The target is the small ribosomal subunit protein bS20 from Verrucomicrobiota.

Target sequence: MANTRSALKNIRKNKTRYAQNRAISSRLKTLEKRFLSSVEDKNKDDAISHAASFISALEKSGKRNMAHINKISRKKSRCSALISGI

Starting nanobody, numbered sequentially along the chain: DVQLVESGGGLVQPGGSLRLSCAASGRTSLISIIGWFRQAPGKEREFVVAINRRGGTTDAVSLEGRFTISRDNAKNTVYLQINSLRPEDTAVYYCASKFSVSDDLSDDPDDYSYWGQGTLVTVSS

Modelled complex:
């Protein structure tokens, strides 16, 4: 492997991006579970609050491709439907 | 809290069939997706098949459709039917659960929150 200063810098940059992505993913899973738990418990006020936190974090997770935009839209719609059924 | 317990592993001959079970308990109404993964010695965990709440499924193309998932909602149990067993299918098989507001299937083990202890399948002879 050719080790240049530029190649080493890119390797360190990729590790940092991977760690940030895992932290974002872990937080999203926590927020999504918290929302779902509040729906299961039939606590409408908590469900509304947790949905707002989850959707805000999901939108801030920040990919701009159409598949991600469509995923966000589906999750927003599902959150609204679940809250309405409480 | 969700608990998953796999069962049905054992020793089978090549060409045989085996059915694994994954019994879920706890807050099972929160589970959106159940997936099966496997890990052979010295290898990374590999996606096998998953099923969502609506009965939609996806499987690993490399397994050539030999692995079929089904569920029994009344028993909170998901089954993995393995057909035409080969020695390379020898692995510990894990079931895993994903909580999600949507039914989007996933083959990424990092998306799954709760995992069973695994059941060993050995294909030999």
């Amino acid at each position: 492997m050719a080790n240049t200063r530029s190649a080493l810098k890119n390797i360190r940059k990729n590790k940092t991006r991977y760690a940030q992505n895992r932290a974002i993913s872990s937080r999203l899973k926590t927020l999504e579970k918290r929302f779902l738990s509040s729906v299961e418990d039939k606590n409408k006020d908590d469900a509304i609050s947790h949905a707002a936190s989850f959707i805000s974090a999901l939108e801030k997770s920040g990919k701009r491709n159409m598949a991600h935009i469509n995923k966000i839209s589906r999750k927003k719609s599902r959150c609204s439907a679940l809250i309405s059924g409480i | 809290d969700v608990q998953l317990v796999e069962s049905g592993g054992g020793l089978v001959q090549p060409g045989g069939s085996l059915r694994l079970s994954c019994a879920a308990s706890g807050r099972t109404s929160l589970i959106s997706i159940i997936g099966w993964f496997r890990q052979a010695p010295g290898k990374e965990r590999e996606f096998v098949v998953a099923i969502n709440r609506r009965g939609g499924t996806t499987d690993a193309v490399s397994l050539e459709g030999r692995f079929t998932i089904s569920r029994d909602n009344a028993k909170n149990t998901v089954y993995l039917q393995i057909n035409s067993l080969r020695p390379e299918d020898t692995a510990v098989y894990y079931c895993a659960s994903k909580f999600s507001v949507s039914d989007d299937l996933s083959d990424d083990p990092d998306d799954y929150s709760y995992w069973g202890q695994g059941t060993l399948v050995t294909v030999s002879s």

All structures are computed rather than measured, and each change in binding reflects how a predictive model scores the variant's interface.

Trial 1 mutates D to F at position 110, in the binder's CDR3. The aspartate forms a salt bridge with target R22, and its backbone hydrogen-bonds to target K29. The variant is far superior to the starting design by the score and becomes the running best. F110 keeps the backbone bond and lies against target R22, S25 and S26. Covering this stretch of helix, including the aliphatic part of the arginine, is probably worth more than an exposed ion pair that competes with water.

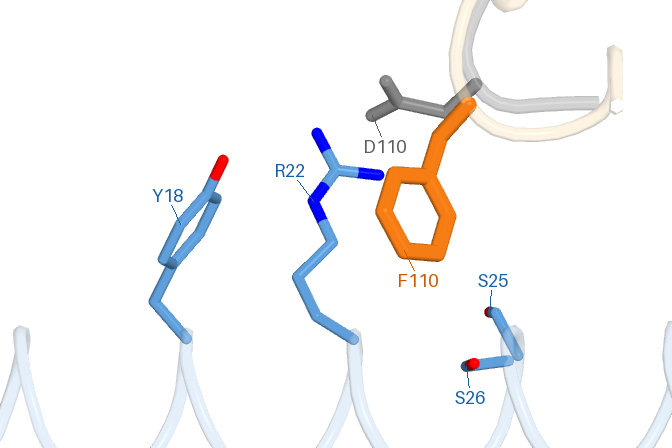
D to F at position 110 near target Y18, R22, S25 and S26, with the old side chain in gray, the new one in orange and target residues in blue. In every panel, a dashed line is a polar contact in that particular model; some don't hold up in repeat predictions, and the text doesn't count them.

Trial 2 changes D to Y at position 111, a CDR3 residue that only grazes target K29. Binding is predicted to be greatly impaired, and the mutation is dropped. The model finds no reliable placement for the binder, so there are no new contacts to interpret. The aspartate may support the loop's shape or complement the basic surface nearby, although its slight contact does not explain so large an effect.

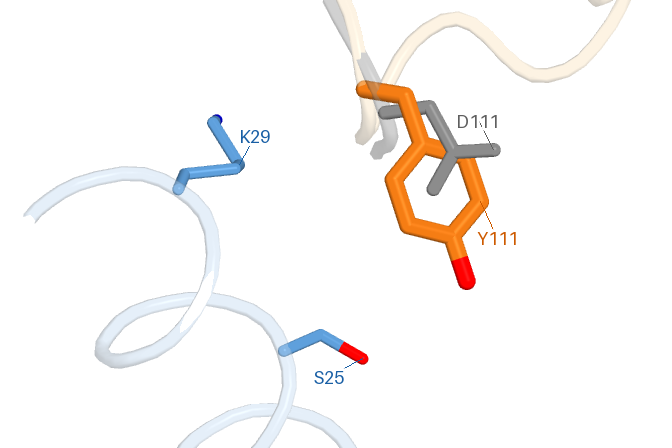
D to Y at position 111, shown with target S25 and K29.

In trial 3, the mutation is D to R at position 104, where the CDR3 aspartate pairs with target R74 in a salt bridge. This variant is far inferior by the score and is set aside. It too lacks a dependable modelled arrangement. Reversing the charge plausibly turns attraction into repulsion beside a target helix rich in lysine and arginine.

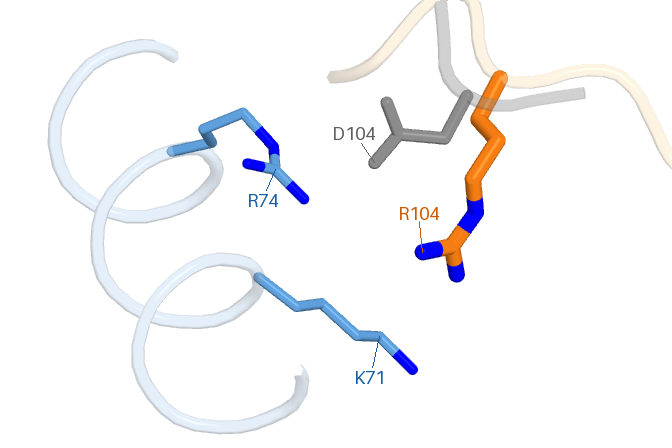
D to R at position 104, shown with target K71 and R74.

Trial 4 combines I to V at position 33, in CDR1, with S to N at position 113, in CDR3. The isoleucine has no consistent contact with the target, and the serine just brushes target K29. Together the mutations are predicted to improve binding, and both enter the running best. Binder V33 also makes no lasting contact, whereas N113 rests against K29 and binder Y112 gains a backbone hydrogen bond to the same lysine. A closer fit around K29 is a reasonable explanation, but the valine could act indirectly, and neither mutation is tested alone.

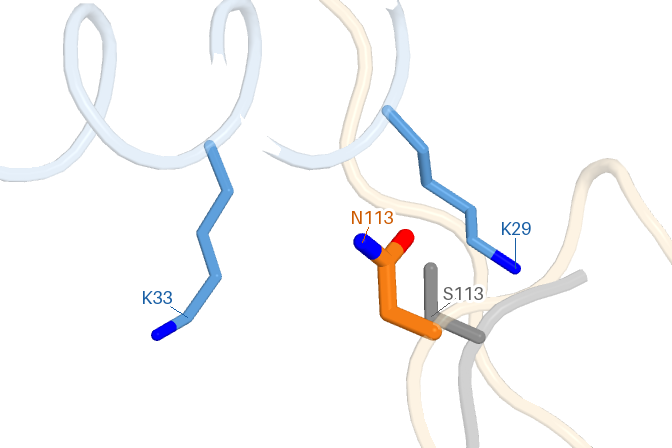
S to N at position 113, shown with target K29 and K33.

Trial 5 substitutes F to L at position 110. In the running best, the phenylalanine lies against target R22 and bonds to target K29 through its backbone. The score is essentially unchanged, so F110 stays. Leucine preserves both interactions. Elsewhere, binder R27 trades packing on target E40 for a salt bridge to it and contact with S37, while binder N113 and Y114 lose their packing on target K29 and K33, respectively. The similar results for leucine and phenylalanine suggest that position 110 benefits from a sizeable hydrophobic side chain, which need not be aromatic.

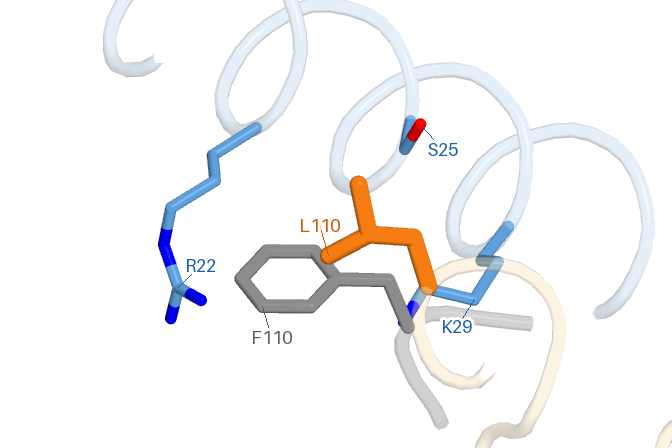
F to L at position 110, shown with target R22, S25 and K29.

Trial 6 makes the mutation S to G at position 100, a CDR3 serine that hydrogen-bonds to target E32. The model predicts impaired binding, and the serine is retained. Glycine makes only glancing contact with target E32 and L36. Binder Y114 loses its packing on target K33, and new contacts from binder R27 to target E40 and from binder V101 to target F54 do not compensate. Removing the hydroxyl probably costs a well-placed polar interaction, and glycine may also loosen the loop.

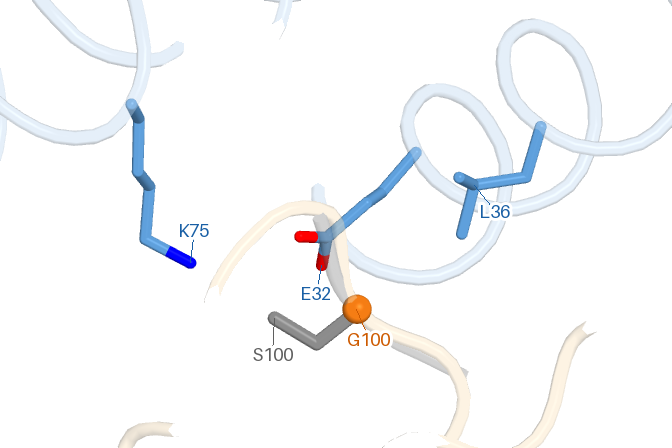
S to G at position 100, shown with target E32, L36 and K75.

Trial 7 introduces S to D at position 102, where the CDR3 serine is in marginal contact with target K75. By the score the variant is superior, and it takes over as the running best. D102 sits against K75 and forms a salt bridge with it, while binder S100 gains a hydrogen bond to that lysine as well. A short acidic side chain appears to suit this basic patch, and it may help hold K75 where the serine can reach it.

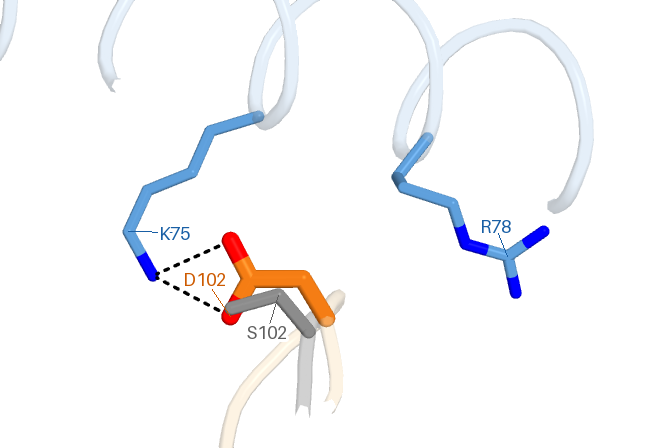
S to D at position 102, shown with target K75 and R78.

Trial 8 tests V to T at position 101. This CDR3 valine nestles among target F35, L36, K75, R78 and L82, with backbone hydrogen bonds to target E32 and R78. A large impairment of binding is predicted, and the running best stands. Threonine hydrogen-bonds to E32 and contacts E32, F35 and L36, but no longer engages K75, R78 or L82. Binder S100 also loses both of its hydrogen bonds, and binder R53 comes near the like-charged target R78. Because threonine is about the size of valine, the likely cause is the polar hydroxyl, which is poorly suited to a largely nonpolar pocket between helices.

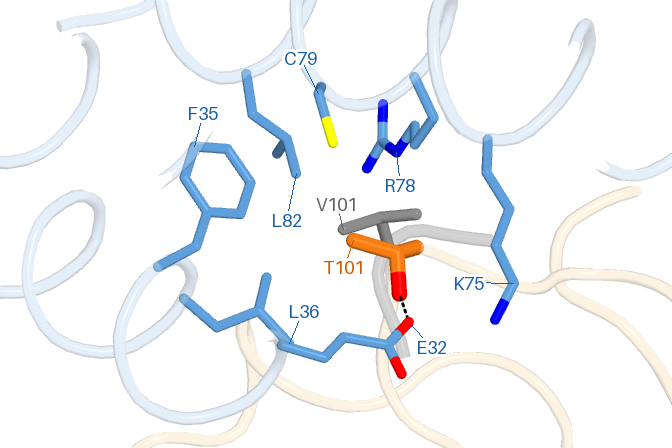
V to T at position 101, shown with target E32, F35, L36, K75, R78, C79 and L82.

In trial 9, D to Y at position 102 replaces the aspartate that contacts target K75 and pairs with its charge. The result is inferior by the score and is not carried forward. Tyrosine lies against target R74 instead, and the hydrogen bond from binder S100 to K75 disappears. Contact between the large ring and the arginine seems to be an inadequate substitute for the compact network around K75.

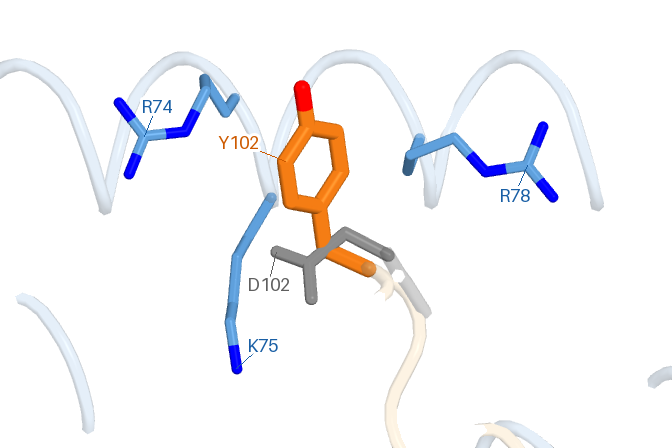
D to Y at position 102, shown with target R74, K75 and R78.

Trial 10 returns to the valine held among target F35, L36, K75, R78 and L82, with V to I at position 101. Predicted binding is impaired, so valine remains. Isoleucine keeps all of those contacts and both backbone hydrogen bonds, and adds packing against target E32. The contacts therefore do not account for the result, though one extra carbon may crowd a pocket that valine already fills.

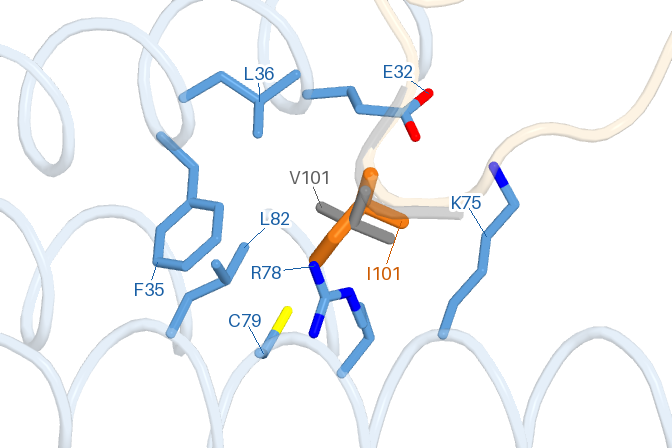
V to I at position 101, shown with target E32, F35, L36, K75, R78, C79 and L82.

Trial 11 pairs D to F at position 102 with D to E at position 111. The first aspartate is salt-bridged to target K75, and the second only skims target K29. The double mutant proves far inferior by the score, and neither mutation is kept. F102 spreads across target R74, K75 and R78 without a salt bridge, while E111 remains at the edge of K29. Binder S100 loses its bond to K75, and binder F110 loses contact with target S26. An aromatic ring may again be a poor match at position 102, but the longer acid at 111 could also disturb the loop, and the two effects cannot be separated.

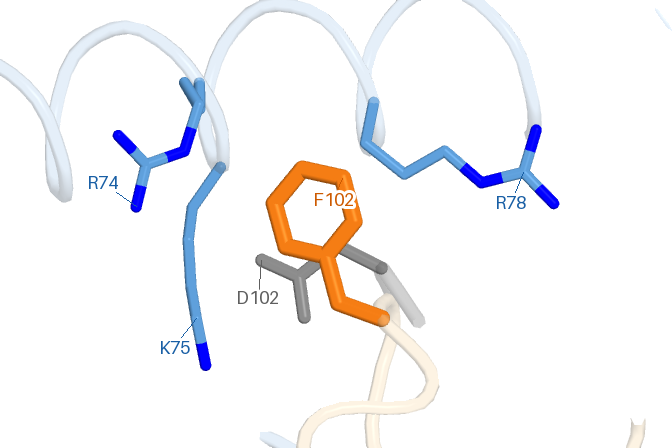
D to F at position 102, shown with target R74, K75 and R78.

Trial 12 applies F to H at position 99 together with D to V at position 102. The CDR3 phenylalanine rests on target K33, and the aspartate forms its salt bridge with target K75. Predicted binding is about level with the running best, which is left as it is. H99 only lightly touches target E32 and L36, and V102 lies against target R74 and K75. The salt bridge from binder framework residue D1 to K33 is lost, as is the bond from binder S100 to K75. Neither the phenylalanine nor the acid at 102 thus appears indispensable. A compact valine may fit where larger rings do less well, although one mutation could be masking the effect of the other.

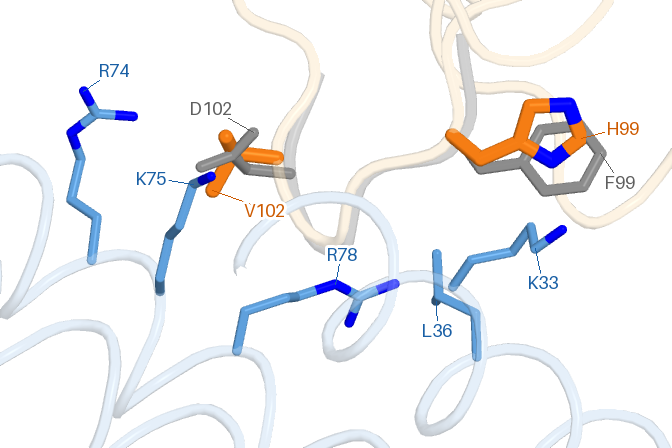
F to H at position 99 and D to V at position 102, shown with target K33, L36, R74, K75 and R78.

Trial 13 joins V to L at position 101 with F to D at position 110, which restores the starting residue there. The valine occupies the pocket by target F35, L36 and L82, and the phenylalanine covers target R22, S25 and S26. The pair is predicted to impair binding severely and is discarded. The binder shifts on the target. L101 reaches target F54 and C79 but loses L82 and the backbone bond to R78, and D110 makes no stable contact. In CDR1, binder R27 and S29 lose their polar links to target D41 and E40, respectively. Trial 1 suggests that removing the phenylalanine is costly, so the leucine's share is uncertain.

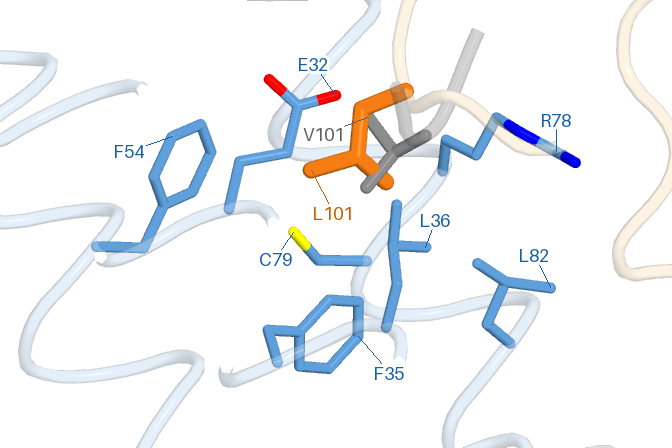
V to L at position 101, shown with target E32, F35, L36, F54, R78, C79 and L82.

Trial 14 examines F to D at position 99, where the ring lies against target K33. By the score this variant is far inferior, and F99 is retained. The aspartate makes only faint contact with target E32 and L36. Binder Y112 loses its backbone bond to target K29, and binder Y114 its packing on K33. Since histidine is tolerated in trial 12, albeit alongside another mutation, losing the K33 contact is probably not the whole cause. A negative charge near E32, or the absence of a ring to brace the loop, may matter more.

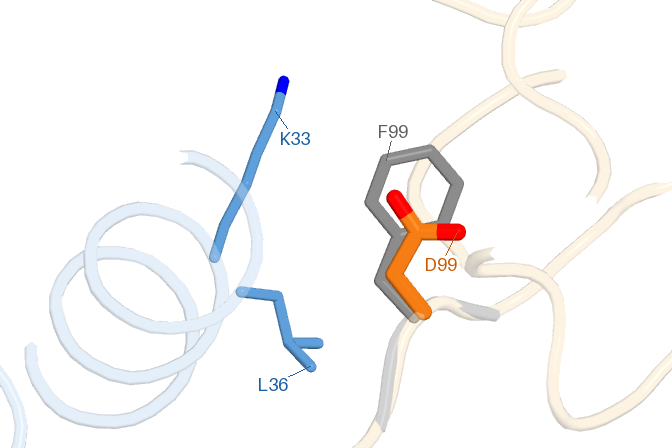
F to D at position 99, shown with target K33 and L36.

Trial 15 changes V to W at position 101, the residue enclosed by target F35, L36, K75, R78 and L82. The prediction is for greatly impaired binding, and the mutation is rejected. No trustworthy model of the complex emerges. Tryptophan is presumably too large for a site where even isoleucine is unfavorable.

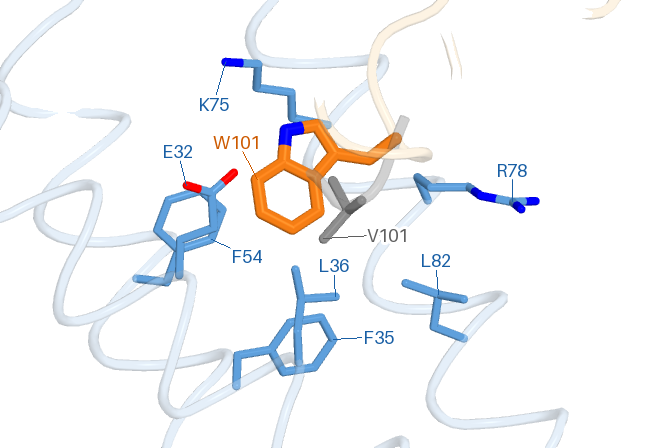
V to W at position 101, shown with target E32, F35, L36, F54, K75, R78 and L82.

Trial 16 moves to CDR1 with L to I at position 30, a leucine that contacts target L36 and E40. The variant is comparable by the score and does not displace the running best. Isoleucine keeps only the E40 contact. Binder D102 now touches target R74 and approaches the like-charged E32, while the bonds from binder S100 to E32 and from binder D104 to R74 are lost. Position 30 seems to accept either aliphatic shape, and the neutral result cautions against treating any one of these polar contacts as essential.

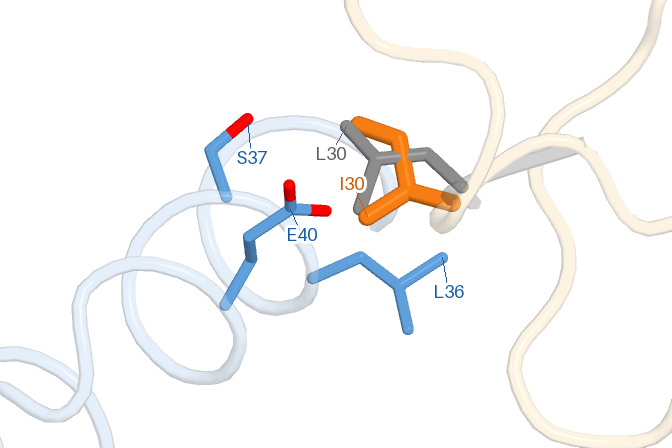
L to I at position 30, shown with target L36, S37 and E40.

Trial 17 mutates S to N at position 100, where the serine hydrogen-bonds to both target E32 and K75. Binding is predicted to be impaired, and the serine is kept. Asparagine forms neither bond and only grazes E32, L36 and K75, while binder D102 ends up near the negative charge of E32. With glycine also inferior, the site appears to favor the short reach of a serine hydroxyl over either a longer polar group or none.

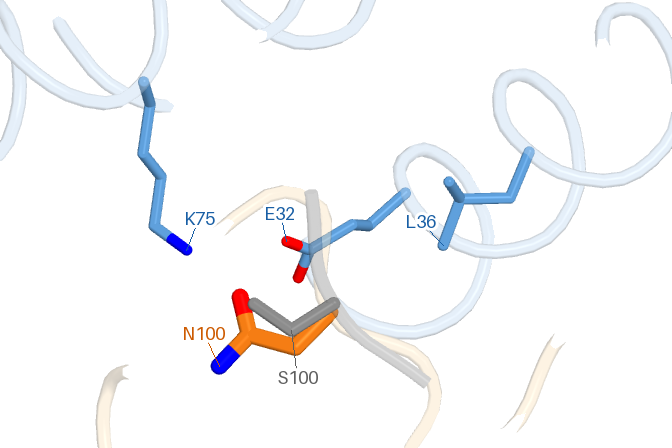
S to N at position 100, shown with target E32, L36 and K75.

The overall best is the design from trial 7, which carries I to V at position 33, S to D at position 102, D to F at position 110 and S to N at position 113. It is far superior to the starting design by the score, and its interface is modelled with confidence.

Final sequence: DVQLVESGGGLVQPGGSLRLSCAASGRTSLISVIGWFRQAPGKEREFVVAINRRGGTTDAVSLEGRFTISRDNAKNTVYLQINSLRPEDTAVYYCASKFSVDDDLSDDPFDYNYWGQGTLVTVSS

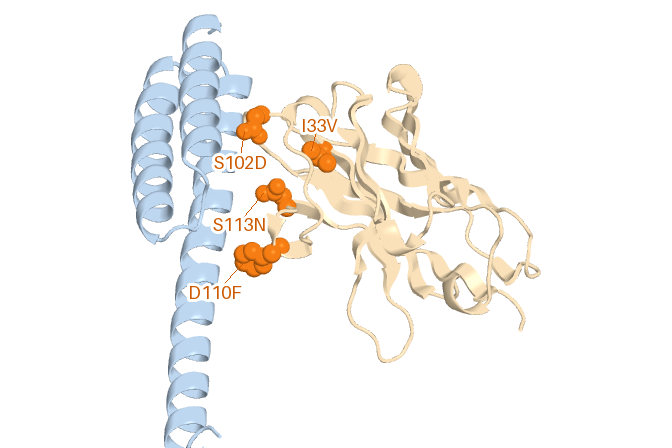
The whole final complex, with the target in pale blue, the binder in pale orange and the side chains that differ from the start as orange spheres.

The predictions favor a binder that meets this helical, largely basic surface mainly through CDR3. At the center, position 101 calls for a small nonpolar side chain, with valine the best of those tried, in the pocket formed by target F35, L36, K75, R78 and L82. Beside it, serine is preferred at 100 to reach target E32 and K75, and a compact residue at 102, where aspartate pairs with K75. Position 110 favors phenylalanine or leucine against target R22, and position 99 appears to prefer a ring. Aspartates are best retained at 104, facing target R74, and at 111. Binder Y112, N113 and Y114 line target K29 and K33, while binder R27, S29 and an aliphatic residue at 30 cover the edge around target L36, E40 and D41. The predictions argue against polarity or added bulk at 101, glycine or asparagine at 100, large aromatic residues at 102, tyrosine at 111, arginine at 104, and aspartate at 99 or 110.